Scientist: The target is a DUF4440 domain-containing protein from Rhizobium: MTVEYELLEAERALYDAMVRKDIGALEGILHSDLIFVHSTALVEDRPAYLASVAANRYRYESIVPRPGGITRAYGDFALMSAEVDMNATLHVQVVLGWVREASRWLLVLRHAARIP

The starting nanobody, numbered sequentially along its chain, is: QVQLQESGGGLVQAGGSLRLSCAASGTTGRINGMGWYRQAPGKEREFVATIVSNGRPFYADSVKGRFTISRDNAKNTVYLQMNSLKPEDTAVYYCAVFVDSSSDPFINSEYWGQGTQVTVSS

A model of the two together, with the target as the first chain:
Amino acid sequence: MTVEYELLEAERALYDAMVRKDIGALEGILHSDLIFVHSTALVEDRPAYLASVAANRYRYESIVPRPGGITRAYGDFALMSAEVDMNATLHVQVVLGWVREASRWLLVLRHAARIP
Amino acid sequence: QVQLQESGGGLVQAGGSLRLSCAASGTTGRINGMGWYRQAPGKEREFVATIVSNGRPFYADSVKGRFTISRDNAKNTVYLQMNSLKPEDTAVYYCAVFVDSSSDPFINSEYWGQGTQVTVSS
């Protein structure tokens, strides 16, 4: 399996867990050093983000990356960049940062910016 | 507009108990989640406990087994029973409410109380 394929599968698992508000799945994906930057500029660490999902703070109905994104790997660190449609109506540019620990890709960065 | 009324804070000796309550009024939508957050001097606000409309709770690791969150849906009120209090629990405790009716397609409307001081002396 290529690193790019592994990262695309990790991205799919992340978005599925977010839409399903699956705290257990998110706990397996999110790195302890997570920086999660929402398109509103709200910044959350891992415990804050998990709490927010558990409290139904965010509406995650669909999260669909558009084709043509970029993946760049640097050993055990990787960046992914793609345009993403959230809830069909919110169009964002998303950057994901991943680290590989014990053969698993864990999310250390998510940054979203709204696309006008 | 949602108005939040917090009560139940105060001074207590270590090992003691307090019960916080927060009543929400004026909502025009369904309350999806309610919770408690706290902020100690010089620190960032941190999560304590949340509870969603079906009663499922979620706790910070630092309070599991000591704190219990509950809600009364008929009164739109959330409670935090705090047992076995420690000096490190000293903080301003904020109630938060997340409501369906928002113009933002991504974020529910959120409302925060003014905060209630909890002080745990050793």
């Amino acid at each position: 399996m290529t690193v790019e394929y592994e990262l695309l599968e990790a991205e799919r698992a992340l978005y599925d867990a977010m839409v399903r508000k699956d705290i257990g799945a998110l706990e397996g994906i999110l790195h302890s050093d997570l920086i999660f930057v929402h398109s509103t500029a709200l910044v959350e660490d891992r415990p804050a983000y998990l709490a927010s999902v558990a409290a139904n703070r965010y509406r995650y109905e669909s999260i669909v990356p558009r084709p043509g994104g970029i993946t760049r790997a640097y050993g055990d660190f990787a960046l992914m960049s793609a345009e993403v449609d959230m809830n069909a109506t919110l169009h964002v540019q998303v950057v994901l940062g991943w680290v590989r620990e014990a053969s698993r890709w864990l999310l250390v960065l998510r940054h979203a910016a709204r696309i006008p | 507009q949602v108005q939040l009324q917090e009560s139940g804070g105060g001074l207590v000796q270590a090992g003691g108990s307090l019960r916080l309550s927060c009543a929400a009024s004026g909502t025009t939508g369904r309350i999806n989640g309610m919770g408690w957050y706290r902020q100690a001097p010089g620190k960032e606000r941190e999560f304590v406990a949340t509870i969603v409309s079906n009663g499922r709770p979620f706790y910070a690791d630092s309070v599991k087994g000591r704190f219990t969150i509950s809600r009364d849906n008929a009164k739109n009120t959330v409670y935090l029973q705090m047992n076995s209090l420690k000096p490190e629990d000293t903080a301003v405790y904020y109630c938060a409410v997340f409501v369906d009716s928002s113009s933002d397609p991504f974020i529910n409307s959120e409302y925060w109380g003014q905060g209630t001081q909890v002080t745990v002396s050793s």

All effects on binding, like the structures behind them, are computed rather than measured.

What does F98Y/F106Y/I107Q do in CDR3?

Colleague: It ranks better and becomes the parent sequence. Y98 rests against target A55 and R57, as the phenylalanine did. Y106 keeps its contacts with target Y58, Y60, M86 and L90, and adds a hydrogen bond to H38. Q107 stays against target Y58 but loses T40. The new bond may help, though no mutation is tested alone.

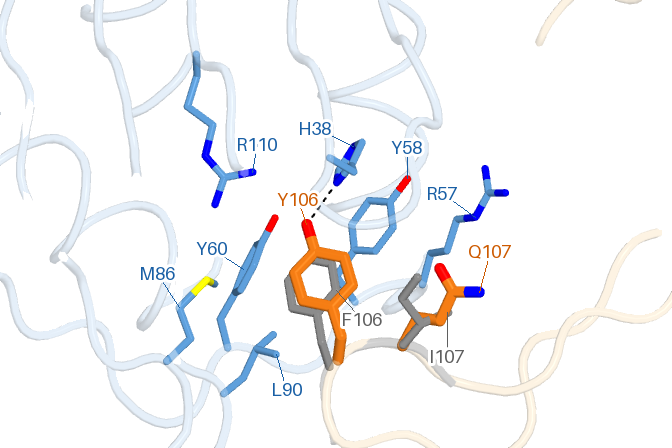
F106Y/I107Q near target H38, Y58, Y60, M86 and L90, with old side chains gray, new ones orange and target residues blue. In every panel, a dashed line is a polar contact in that particular model; the text goes by what most predictions agree on, which may be fewer bonds.

Scientist: Next is Y98N/D104R, also in CDR3.

Colleague: That scores far below the parent, with no reliable binding mode. Asparagine removes the ring that lay against target A55 and R57. D104 only grazed target R59 and R114, but an arginine there could be repelled by both.

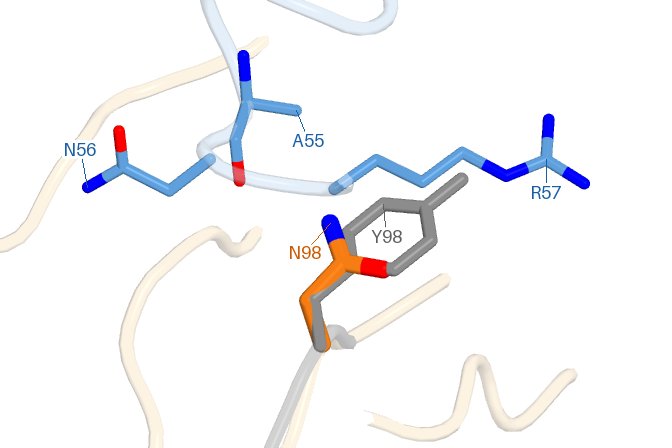
Y98N laid onto the earlier design's pose, with target A55, N56 and R57.

Scientist: And G33L in CDR1, combined with N108D/E110Q in CDR3?

Colleague: The predicted effect is strongly negative, and the docking is uncertain. In the parent, G33 brushes target A55, so leucine may not fit. N108 hydrogen-bonds to target N56, R57 and R59, while E110 forms a salt bridge with R57 that neutral glutamine cannot make.

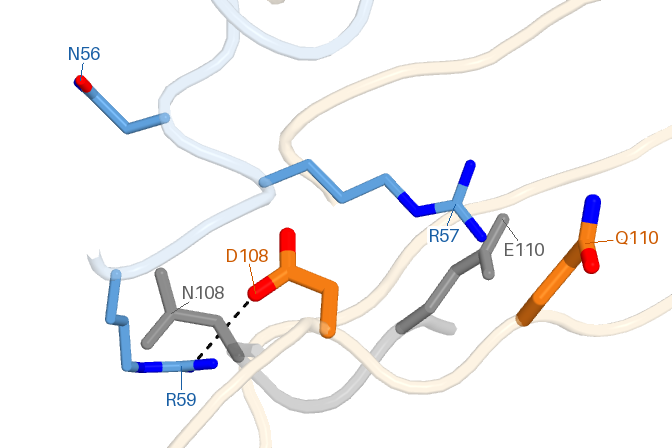
N108D/E110Q with target N56, R57 and R59.

Scientist: What about D100E/S102P/Y106F in CDR3?

Colleague: It ranks worse. The salt bridge from position 100 to target R59 disappears, as does the hydrogen bond from binder N108 to that arginine. P102, like the serine, hardly meets the target. F106 keeps its backbone bond to target R59 and lies against L90 and R114, but loses H38, Y58, Y60 and M86.

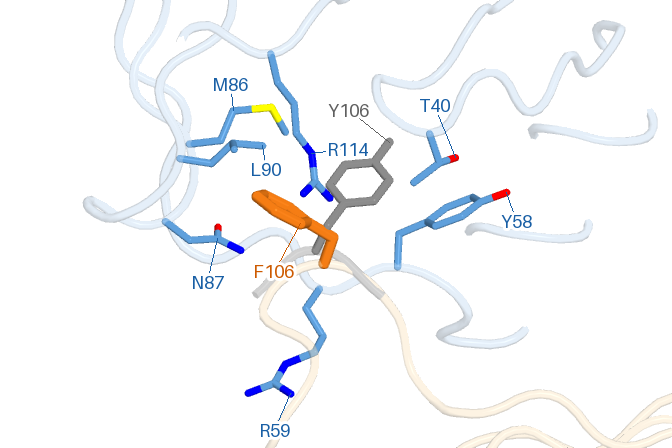
Y106F with target Y58, R59, M86, L90 and R114.

Scientist: The next step pairs V52F in CDR2 with E110D.

Colleague: It is predicted to bind much more weakly, with no trustworthy pose. V52 sits against target A55 and N56, where a ring could be too bulky. Aspartate keeps the charge at binder position 110 but may fall short of target R57.

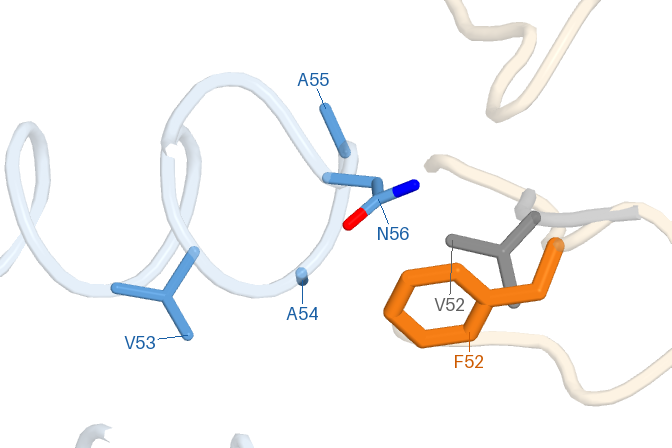
V52F with target A54, A55 and N56.

Scientist: How does G33D/D100E fare?

Colleague: It scores far below the parent, and the model cannot place it confidently. Aspartate may crowd target A55 and bury a charge. The other mutation lengthens the side chain that pairs with target R59, and their effects cannot be separated.

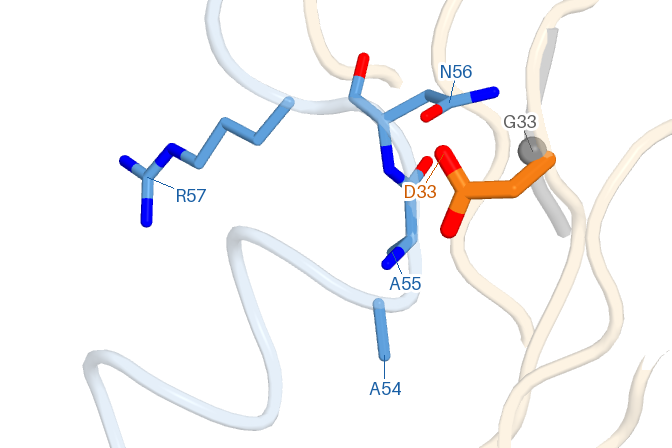
G33D laid onto the earlier design's pose, with target A54, A55, N56 and R57.

Scientist: And G33L/F58I/P105S, across all three CDRs?

Colleague: It is computed to be highly unfavorable, with no dependable pose. Binder F58 covers a hydrophobic helical patch of target I23, L50, A51 and A54, which isoleucine would probably cover less well. Serine loosens the loop where P105 makes a backbone bond to target N87. Leucine again risks crowding target A55.

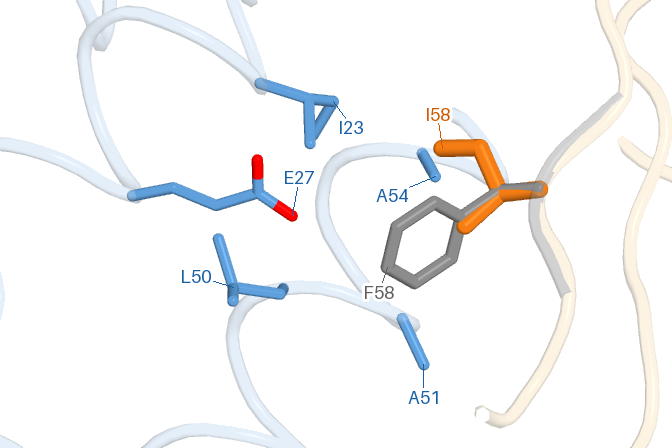
F58I laid onto the earlier design's pose, with target I23, L50, A51 and A54.

Scientist: What happens with D100E/N108S/S109E in CDR3?

Colleague: It ranks far better and is the new parent sequence. E100 keeps the salt bridge to target R59, so glutamate is tolerated here. S108 retains only the backbone bond to target R57, and E109 makes no lasting contact. The framework engages more: Y37 hydrogen-bonds to target R57, and F47 reaches target P47 and A48. Meanwhile, binder T50 leaves target A55, V52 leaves N56, and Y106 loses its bond to H38. The smaller serine may let the nanobody settle differently, but the gain belongs to the set.

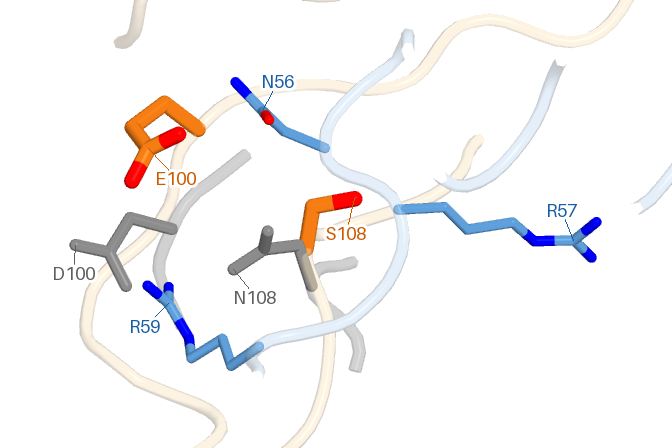
N108S/D100E with target N56, R57 and R59.

Scientist: Now R56Y in CDR2, with S102A in CDR3?

Colleague: The predicted effect is strongly negative, and no convincing pose emerges. Tyrosine cannot replace the salt bridge from binder R56 to target E27. That seems the likelier cause, since S102 only skims target R59.

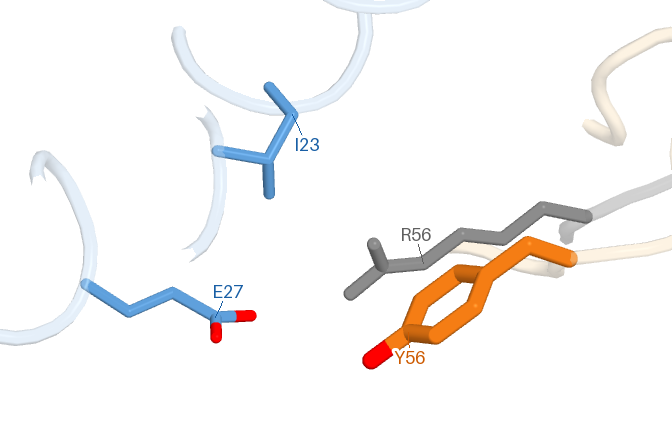
R56Y with target I23 and E27.

Scientist: What does P105S/Y106F/S108N give?

Colleague: It ranks far worse, with its placement unresolved. Serine removes the proline's constraint beside target N87, and phenylalanine lacks the hydroxyl of Y106, which in this parent hydrogen-bonds to target T89. Restoring N108 might also undo the framework's closer fit.

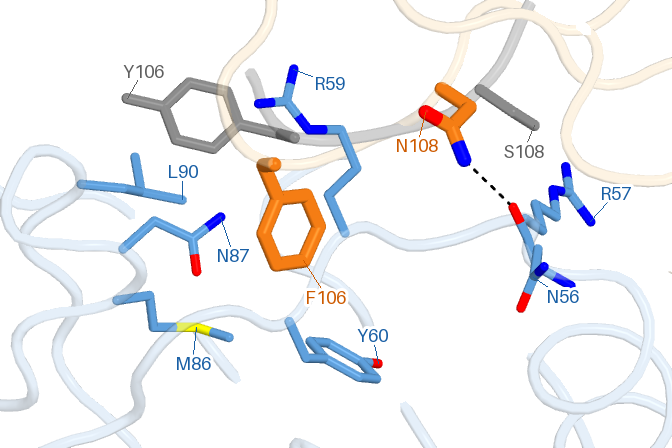
Y106F/S108N with target N56, R57, R59, N87 and L90.

Scientist: How about F58Y/Y59P in CDR2?

Colleague: It scores far below the parent. The new tyrosine still covers target L50, A51 and A54 and adds I23, while the proline loses a faint contact with target P47. Binder T50 and V52 regain their earlier contacts, but Y37 and F47 lose those they had gained. Proline may distort the strand and shift the framework.

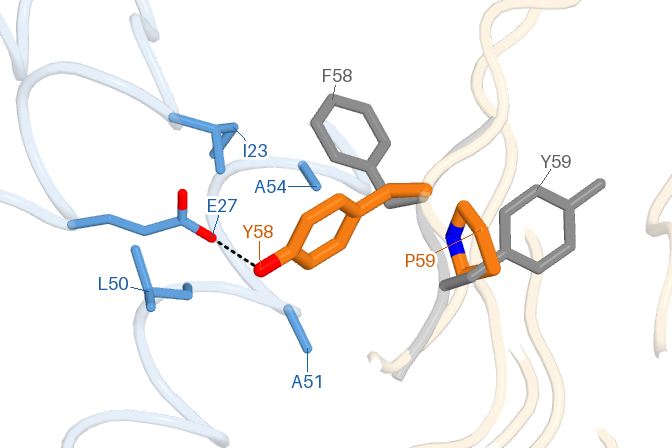
F58Y/Y59P, with the old binder laid onto the new pose, near target I23, L50, A51 and A54.

Scientist: And N32Q in CDR1, with P105D/Y106F?

Colleague: Binding is predicted to be much weaker. Q32 still touches target N56. The backbone bond at position 105 moves from target N87 to R59, and F106 loses the bond to target T89. Again binder T50 and V52 recover contacts while Y37 and F47 lose their added ones, suggesting that the framework's grip matters more.

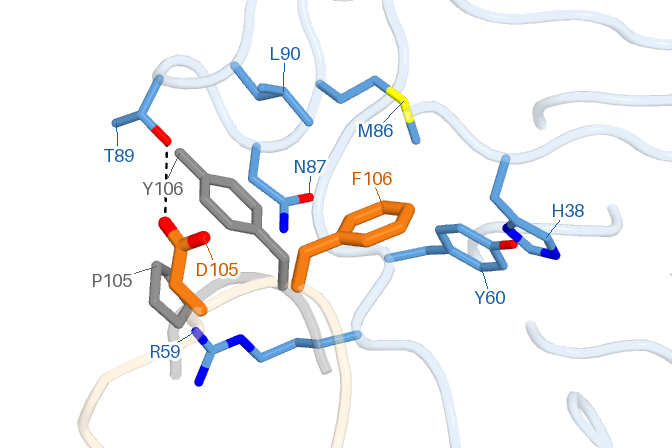
Y106F/P105D with target R59, N87, T89 and L90.

Scientist: What is the effect of D104W/S108W?

Colleague: It is computed to be very unfavorable, with no credible binding mode. Both parent residues make backbone bonds, D104 to target R59 and S108 to target R57. Tryptophans may be too large to let the loops lie that close.

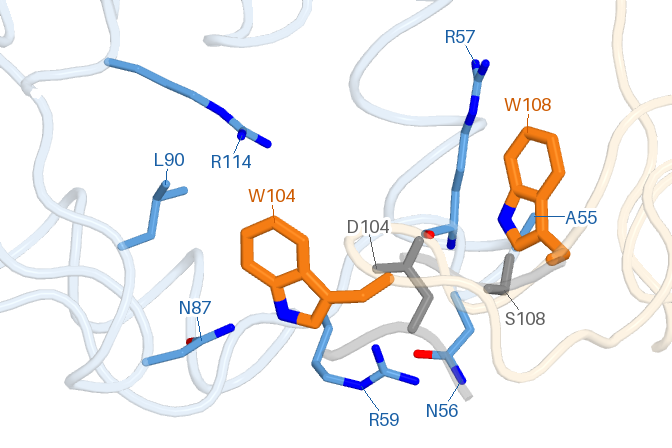
S108W/D104W with target N56, R57 and R59.

Scientist: And P57T in CDR2, together with P105K?

Colleague: It scores above the parent and replaces it. Neither new residue explains this directly: T57 has no stable contact, and K105 gives up the bond to target N87 and only grazes N56. Removing the prolines may let the loops rearrange. Binder D104 now forms a salt bridge with target R59, while its backbone bond and that of S101 to this arginine are lost. Binder T50 meets target A51, N32 leaves target N56, and framework D61 comes near the like-charged target D45.

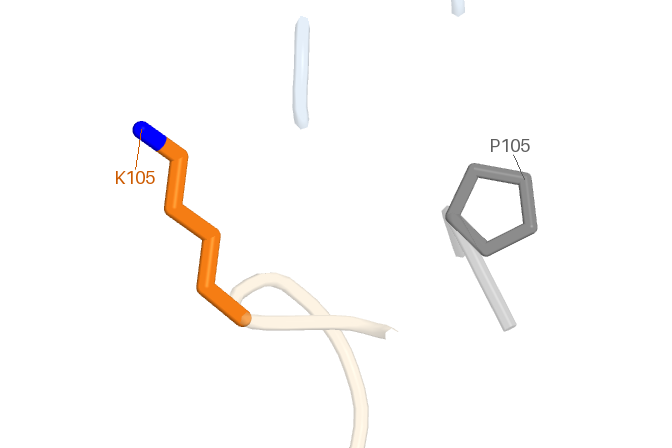
P105K, with the old binder laid onto the new pose and no target residue close enough to be drawn.

Scientist: What about Y98K/Y106S?

Colleague: It ranks far worse, and the pose is uncertain. Lysine puts a positive charge where Y98 lay against target A55 and R57. Y106 now rests on target R59 and E61, with a backbone bond to K21, and serine offers little of that surface.

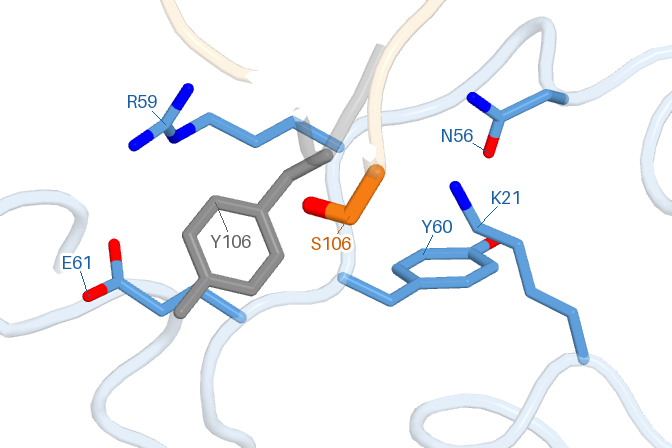
Y106S laid onto the earlier design's pose, with target K21, R59 and E61.

Scientist: And F58V/Y59W/Y106D?

Colleague: The predicted effect is strongly negative. V58 touches target P47 and A51 but leaves I23, L50 and A54, and W59 merely brushes target P47. D106 keeps the backbone bond to target K21 but loses the packing against R59 and E61. Binder Q107 loses its bond to target R57, and D104 approaches the like-charged target E61. Losing the rings at 58 and 106 plausibly accounts for much of this.

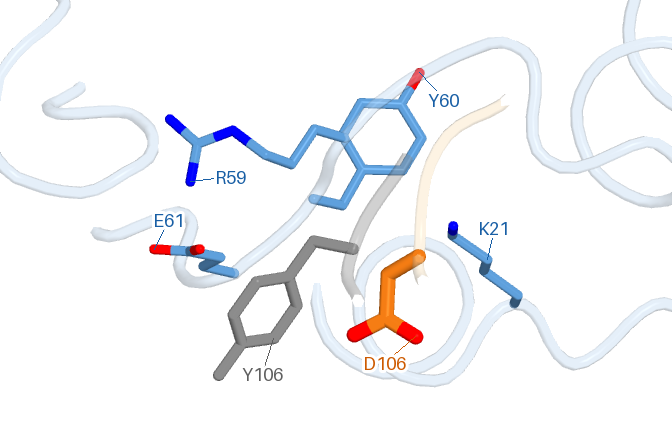
Y106D with target K21, R59, Y60 and E61.

Scientist: Which design is best overall?

Colleague: The one carrying P57T/F98Y/D100E/P105K/F106Y/I107Q/N108S/S109E. It ranks far better than the start and has a confidently predicted interface: QVQLQESGGGLVQAGGSLRLSCAASGTTGRINGMGWYRQAPGKEREFVATIVSNGRTFYADSVKGRFTISRDNAKNTVYLQMNSLKPEDTAVYYCAVYVESSSDKYQSEEYWGQGTQVTVSS

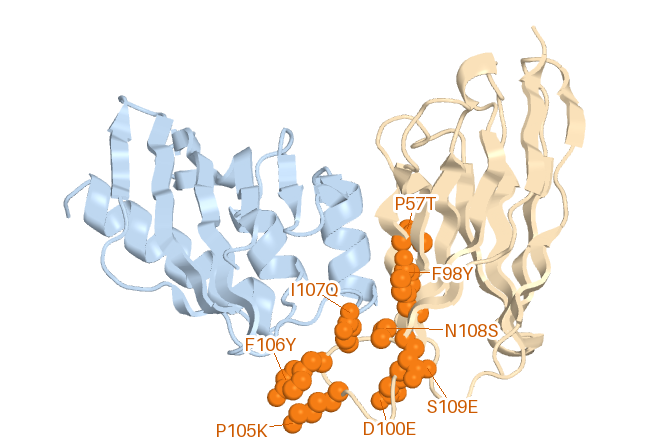
The final complex, with the target pale blue, the binder pale orange and side chains that differ from the start as orange spheres.

Scientist: So what does this target want from a binder?

Colleague: The predictions favor hydrophobic cover for its helical face: binder F58 over target I23, L50, A51 and A54, F47 over P47, A48 and A51, and a compact V52 against A54 and A55. They favor complementary charges, with binder R56 facing target E27, E110 facing R57, and D104 facing R59.

Along the target's loop from N56 to E61, they favor tyrosines at binder positions 98 and 106, with hydrogen bonds from Y37, Q107 and a small S108. Since the mutations came in groups, these preferences are inferences. The predictions argue against replacing binder G33, adding bulk at 52 or 108, putting proline at 59, removing the rings at 58, 98 or 106, and disrupting the salt bridges to target E27, R57 and R59.